Side-chain changes in a minibinder against a bacterial rubrerythrin family protein

The target is a bacterial rubrerythrin family protein, or possibly one domain of it: MTEFKGSKTEANLQTAFAGESQARNKYDYFASKAKKEGYEQIAAIFQETALNEKEHAKLWFKHLQGGSIHDTADNLRQAYEGE

The starting binder is: MEEELEEFLKSYEKVLKRLKGGLKELKKRPVSKEIKEDFEEVLEDVEEDIKTKKKMIKYLKENDYEDLEETAKKQLKEAKQIEKVFKELLEASS

Structure prediction before any mutation:
């Protein structure tokens, strides 16, 4: 079993989470600018990109805050191997 | 699972429809320099995100997190869709 805490991979996940959280706020601001300039579809593109980053970050935040990444892997492996 | 592929295709179709609308707006008039710079920043961010997702997928594979590996692969595909969108918006803004 590979130790996750303190690993290079934990650091990579923390970096991904921080970047995705910061990107979400920034892209909402970009959407606001585009909308003020009358670009409704472009504003929607920025907003939808921000929502995508929020959903991505939510998964990794759950993992970093002690979500059960190990249990999820075991559950899927069990279903796969039950053949 | 066919469910994951079907969900990806539905997401892809929504992205393309929105992109078509944005390109139509750009055809009518050019965006400001500030908005063009915002496109560039998103593109830079997403290209870095793609690199990070590839590292995450390698970790998840090497440590037998098969379910999360598949989730990370889906996120990588979505990041590549975003990359394509902003490359096309930038090209249309030139």
């Amino acid at each position: 079993m590979t130790e996750f805490k303190g690993s290079k991979t934990e650091a990579n996940l923390q970096t991904a989470f921080a970047g995705e959280s910061q990107a979400r706020n920034k892209y909402d601001y970009f959407a606001s600018k585009a909308k003020k300039e009358g670009y409704e579809q472009i504003a929607a593109i920025f907003q939808e990109t921000a929502l995508n980053e929020k959903e991505h970050a939510k998964l990794w935040f759950k993992h970093l805050q002690g979500g059960s990444i190990h249990d999820t892997a075991d559950n899927l492996r069990q279903a796969y191997e039950g053949e | 699972m066919e469910e994951e592929l079907e969900e990806f295709l539905k997401s892809y179709e929504k992205v393309l429809k929105r992109l078509k609308g944005g390109l139509k707006e750009l055809k009518k008039r050019p965006v400001s320099k500030e908005i063009k710079e915002d496109f560039e920043e998103v593109l830079e961010d997403v290209e870095e995100d793609i690199k990070t997702k590839k590292k995450m997928i390698k970790y998840l594979k090497e440590n037998d997190y098969e379910d999360l590996e598949e989730t990370a692969k889906k996120q990588l595909k979505e990041a590549k869709q975003i990359e394509k969108v902003f490359k096309e918006l930038l090209e249309a803004s030139s």

All structures and binding effects described here are computed, not measured.

The first variant makes Y65L and D67E, at binder positions with no steady target contact. Computed binding stays level, so the starting design remains the current lead. Neither new side chain engages the target, which probably explains why.

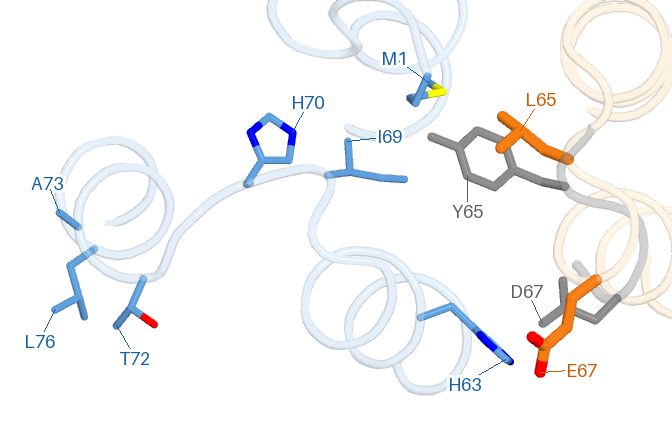
Y65L and D67E near target His63 and Ile69, with old side chains gray, new ones orange and target residues blue. Throughout, dashed lines are the polar contacts of just the one model drawn; some don't hold up in repeat predictions, and the text doesn't count them.

R29E and L89F replace a loop arginine that hydrogen-bonds to target Tyr39 and the Glu37 backbone, and a leucine resting on target Ile45. Computed binding drops sharply. No reliable complex emerges, but a negative charge beside target Glu37 is a plausible cause.

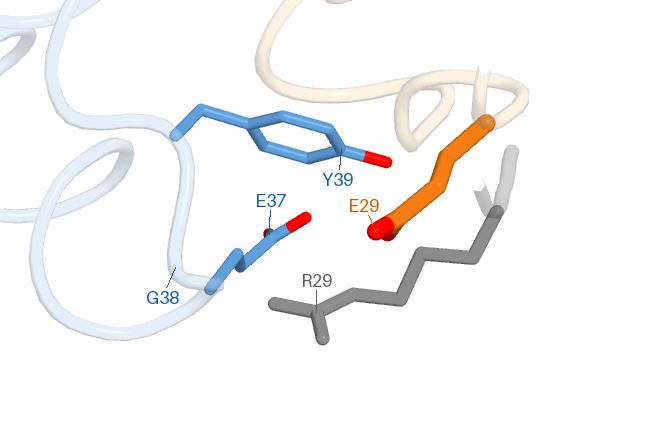
R29E with target Glu37, Gly38 and Tyr39.

G22I alters a first-helix glycine that grazes target Gln41, Ile42 and Ile45, while K53P replaces a second-helix lysine paired with target Glu20. This is a far poorer predicted binder, with no dependable placement. Isoleucine may crowd a tight spot, proline may disrupt the helix, or both.

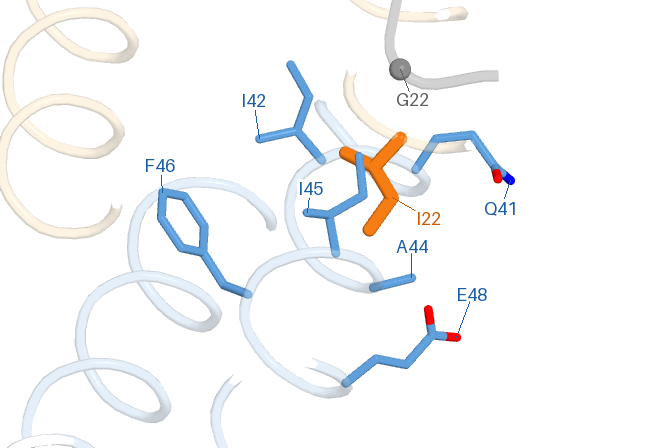
G22I with target Gln41, Ile42 and Ile45.

Next come E41S and E78L. Binder Glu41 forms a salt bridge with target Lys26 and touches Phe30, while binder Glu78 hydrogen-bonds to target His56. Computed binding goes down. Ser41 keeps both neighbors but loses the charge pairing, and Leu78 makes no lasting contact, so either loss could matter.

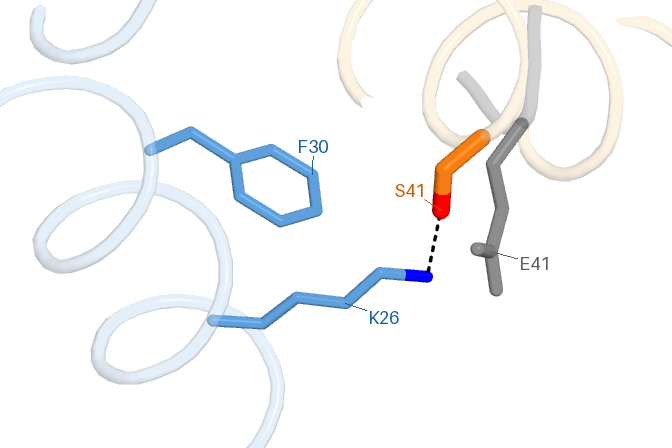
E41S with target Lys26 and Phe30.

R29Y removes the arginine bonded to target Glu37 and Tyr39, and D45W removes an aspartate bonded to target Lys26 and Tyr27. The pair is predicted to diminish binding greatly. The complex is too uncertain to read, though bulky rings may suit these polar contacts poorly.

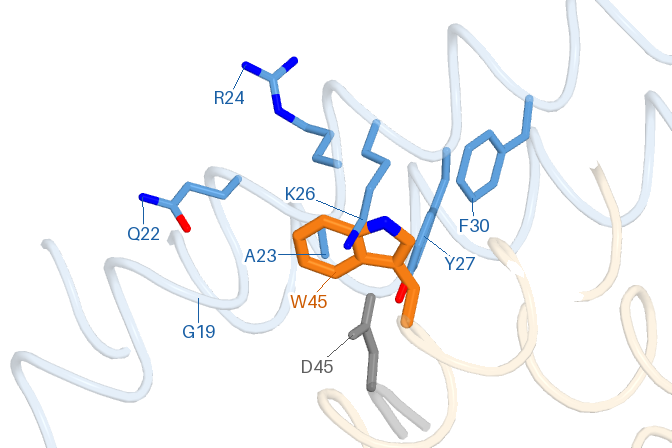
D45W with target Ala23, Lys26 and Tyr27.

In the third helix, I82T changes a residue lying against target Thr49 and Asn52, and L89F one against target Ile45. Predicted binding hardly moves. Thr82 only brushes Thr49, while Phe89 keeps the Ile45 contact. This tolerance suggests that R29E drove the earlier drop.

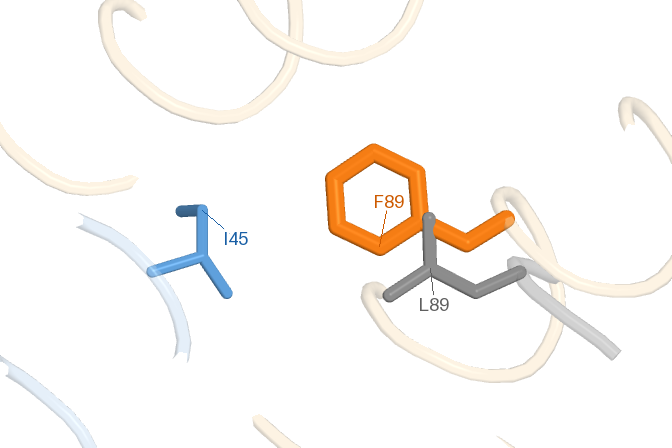
L89F with target Ile45.

D38G, D67E and Q75L come together. Binder Asp38 touches target Phe30, Lys33 and Phe46, binder Asp67 has no steady partner, and binder Gln75 lies against target His56 and hydrogen-bonds to Trp60. Computed binding falls steeply, leaving no trustworthy arrangement. Since D67E was tolerated before, suspicion rests on the other two changes.

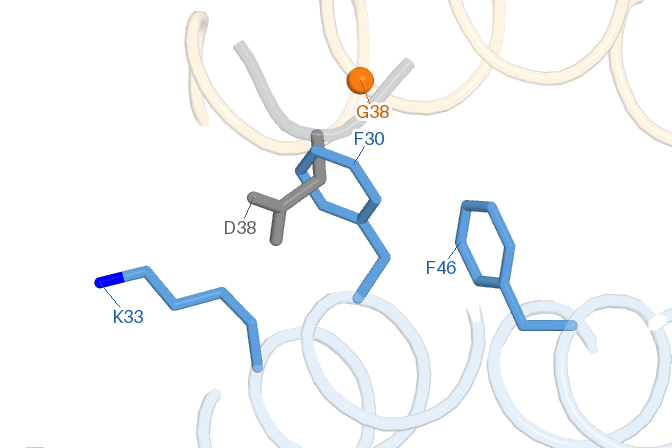
D38G with target Phe30, Lys33 and Phe46.

R18K shortens a side chain bonded to target Gln41 and Glu48, and D49V removes a negative charge near target Glu20 and Glu53. The result is a poorer predicted binder. Lys18 keeps the Glu48 salt bridge but not the Gln41 bond, and binder Lys53 loses target Glu20. These losses may outweigh any relief from repulsion.

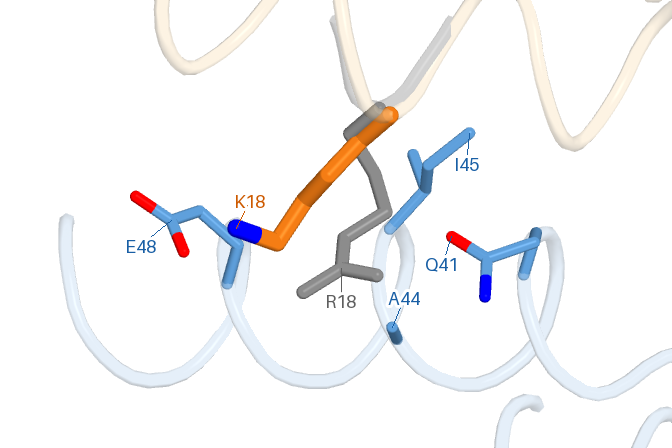
R18K with target Gln41, Ala44, Ile45 and Glu48.

K55H, Y59W and L68V replace a lysine grazing target Asn12, a tyrosine on target Thr9 and a leucine without steady contact. Computed binding is about the same. His55 and Trp59 hold nothing, while Val68 reaches target Trp60 and His63, so gains and losses may cancel.

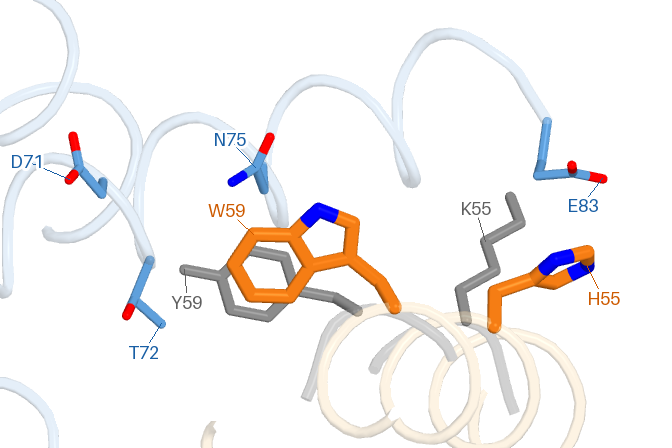
Y59W and K55H with target Asp71, Thr72, Asn75 and Glu83.

V15I and L60F enlarge residues in the first and second helices, neither in steady contact with the target. Computed binding goes up, and this variant becomes the current lead. Phe60 now rests against target Trp60, while Ile15 still has no partner. The aromatic contact is the likelier contributor, though neither change is tested alone.

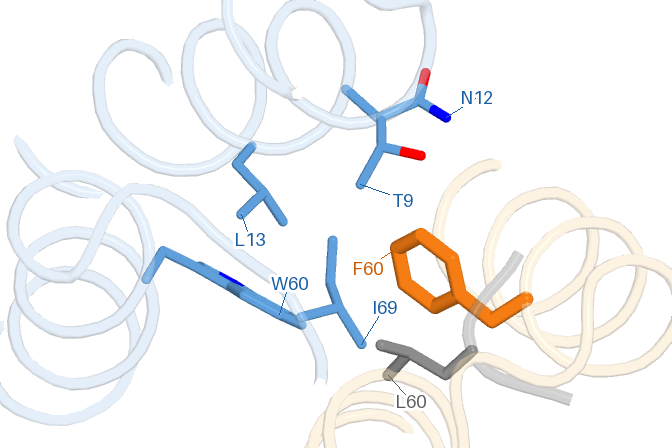
L60F with target Leu13, Trp60 and Ile69.

D38E lengthens the acid beside target Phe30, Lys33 and Phe46, and Q75N shortens the amide on target His56 and Trp60. Together they are predicted to diminish binding. Glu38 keeps its salt bridge but leaves Phe46, and Asn75 holds His56 but seems too short to reach Trp60.

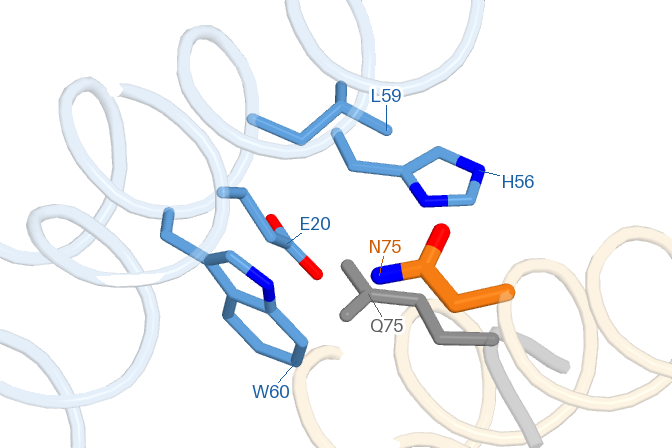
Q75N with target His56, Leu59 and Trp60.

M1S, Y12R and A79H all alter residues lacking a steady target partner. The variant is a better predicted binder and takes over as the current lead. Ser1 and Arg12 remain unengaged, whereas His79 hydrogen-bonds to target Glu53 and His56. Histidine plausibly spans a gap that alanine cannot, although the other changes may help indirectly.

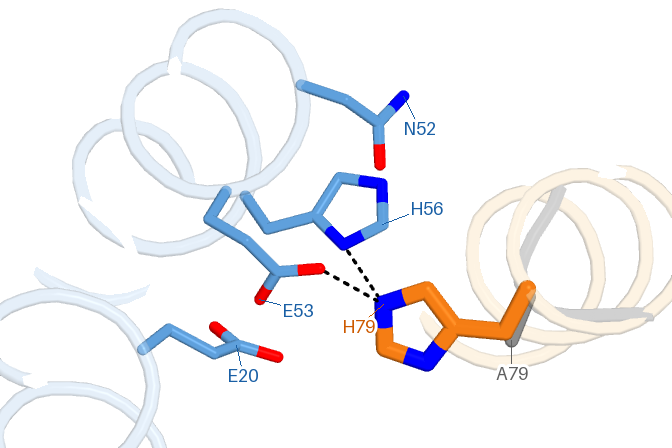
A79H with target Glu53 and His56.

D38G removes the side chain touching target Phe30, Lys33 and Phe46, and F39L trims one touching target Ile42 and Phe46. Computed binding holds steady. Gly38 makes only faint contact, and Leu39 retains Phe46. Asp38 thus looks dispensable here, which points toward Q75L in the earlier steep fall.

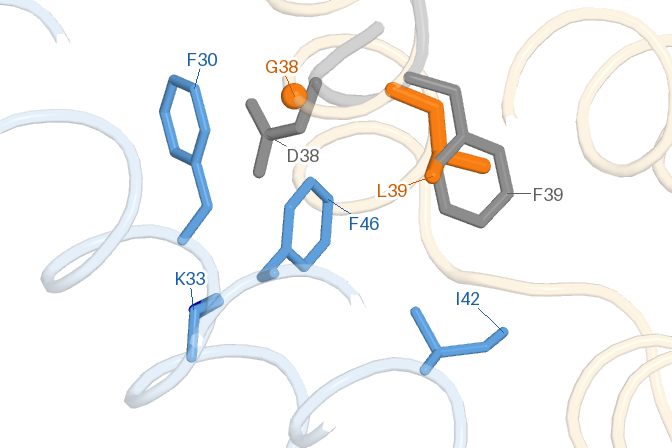
D38G and F39L with target Phe30, Lys33, Ile42 and Phe46.

R29Q, A72V and L89Y change the arginine on target Glu37 and Tyr39, an alanine on target Trp60 and the leucine on target Ile45. Predicted binding plunges. Val72 keeps Trp60, but Gln29 disengages, Tyr89 leaves Ile45, and binder Glu25 loses some of its target backbone bonds. This again suggests that Arg29 anchors the loop, without isolating it.

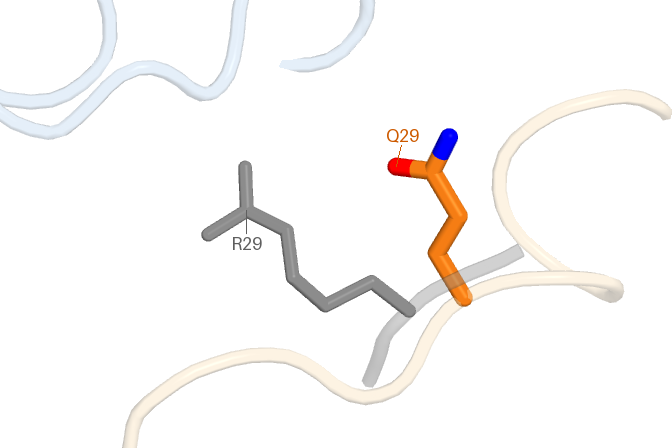
R29Q in the binder.

K53L and A72I alter two residues touching target Trp60, with the lysine also bridging to target Glu20. Computed binding declines. The salt bridge disappears, both new side chains merely skim Trp60, and binder Phe60 and Thr71 lose contact with it. Added hydrophobic bulk apparently does not ensure a closer fit.

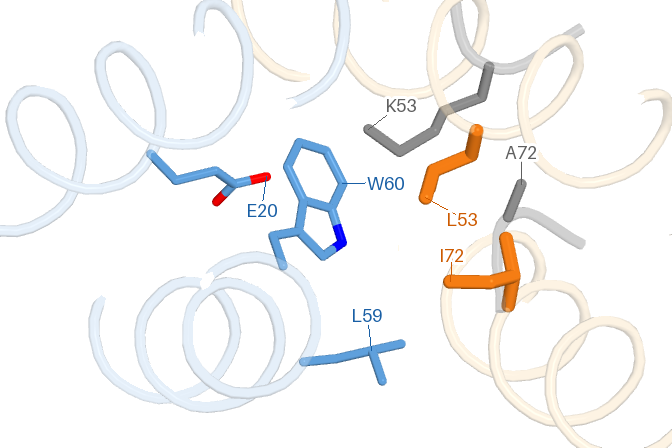
K53L and A72I with target Glu20, Leu59 and Trp60.

L19I and E34L change residues that lightly touch target Ile45 and Lys33, respectively, while V31A shrinks one resting on target Tyr39. Predicted binding is essentially unchanged. Ile19 and Ala31 make only glancing contact and Leu34 has no steady partner, suggesting that these positions are peripheral.

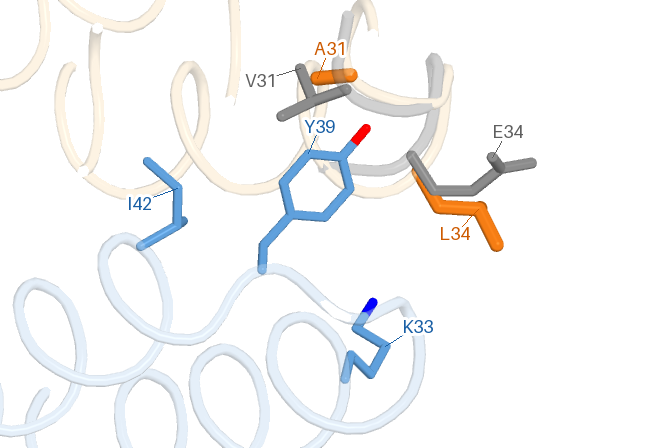
V31A and E34L with target Lys33, Tyr39 and Ile42.

P30T replaces a proline whose backbone bonds to target Tyr39, and Q75R replaces the glutamine on target His56 and Trp60. This makes a poorer predicted binder. Thr30 preserves the backbone bond. Arg75 gains salt bridges to target Glu20 and Glu53 but leaves Trp60, as do binder Phe60 and Ala72. The new charge pairs seem not to repay that loss.

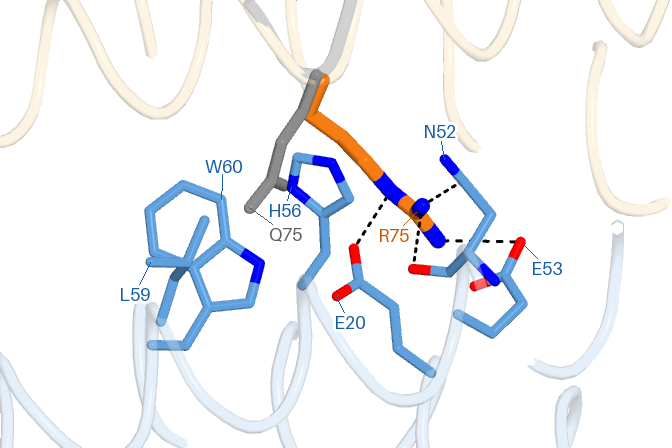
Q75R with target Glu20, Glu53, His56 and Trp60.

D38G again removes the aspartate beside target Phe30, Lys33 and Phe46, now with E78N at the glutamate bonded to target His56. Computed binding shows little difference. Gly38 barely reaches the two rings, and Asn78 leans on His56 without the hydrogen bond, so neither acid appears essential.

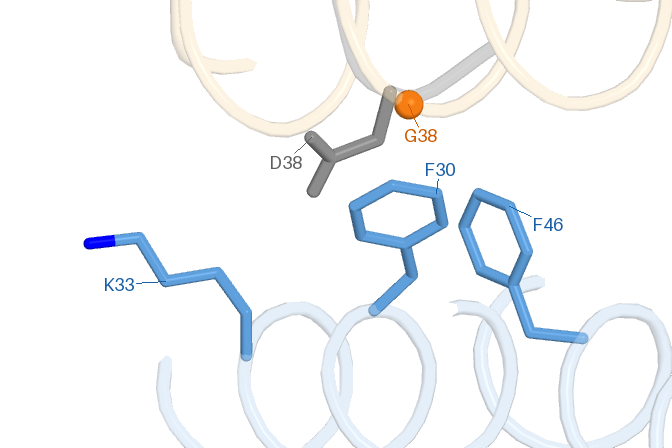
D38G with target Phe30, Lys33 and Phe46.

E25W replaces a glutamate bonded to the backbone of target Glu40, Gln41 and Ile42, and Y59D replaces a tyrosine against target Lys8 and Thr9. The pair is predicted to boost binding and is carried into the current lead. Asp59 hydrogen-bonds to Thr9, which may help, but Trp25 has no steady contact. The contacts do not fully explain this gain.

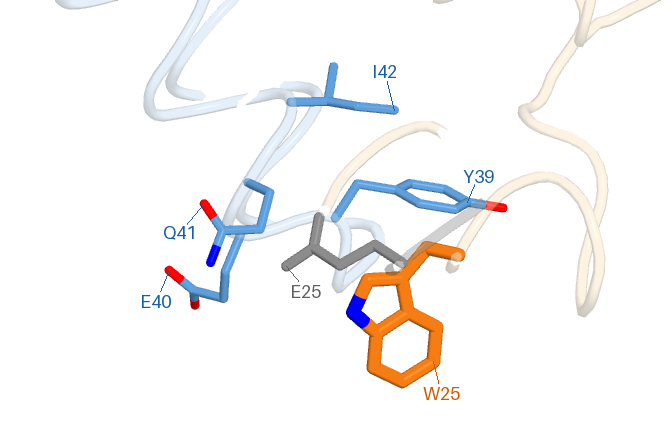
E25W with target Tyr39, Glu40, Gln41 and Ile42.

The best design overall carries M1S, Y12R, V15I, E25W, Y59D, L60F and A79H. It is a far better predicted binder than the start, with a confidently modelled interface: SEEELEEFLKSREKILKRLKGGLKWLKKRPVSKEIKEDFEEVLEDVEEDIKTKKKMIKDFKENDYEDLEETAKKQLKEHKQIEKVFKELLEASS

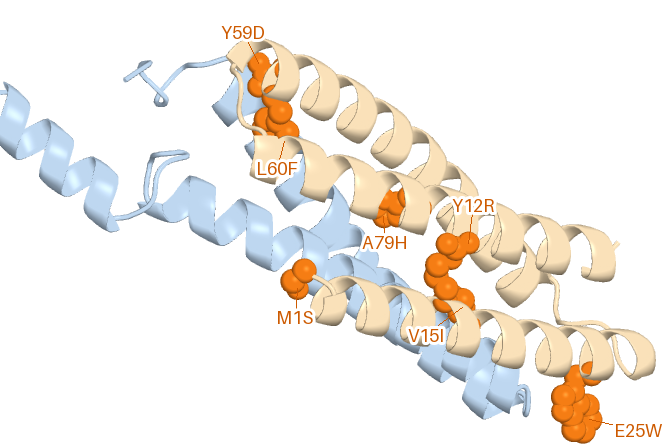
The final complex, with the target pale blue, the binder pale orange and side chains that differ from the start as orange spheres.

The predictions favor a binder that covers the target's nonpolar patches and places polar partners around them. Binder Phe39, Val42, Phe86 and Leu89 together cover target Phe30, Ile42, Ile45 and Phe46, and hydrophobic swaps such as F39L and L89F are tolerated. Around this patch, binder Arg18 pairs with target Glu48, and binder Glu41 and Asp45 with target Lys26. Arginine appears especially valuable at binder position 29, beside target Glu37 and Tyr39, since every variant replacing it is a far poorer predicted binder.

Near target Trp60, the predictions favor an aromatic ring at binder position 60, glutamine at 75, and a lysine at 53 that also reaches target Glu20. Hydrogen-bonding side chains at binder positions 79 and 59, facing target Glu53 and Thr9, accompany gains. The predictions disfavor losing contact with Trp60, trading salt bridges for nonpolar bulk, and possibly crowding binder position 22 or putting proline within the second helix. Because every variant combines changes, each single-position preference remains an inference.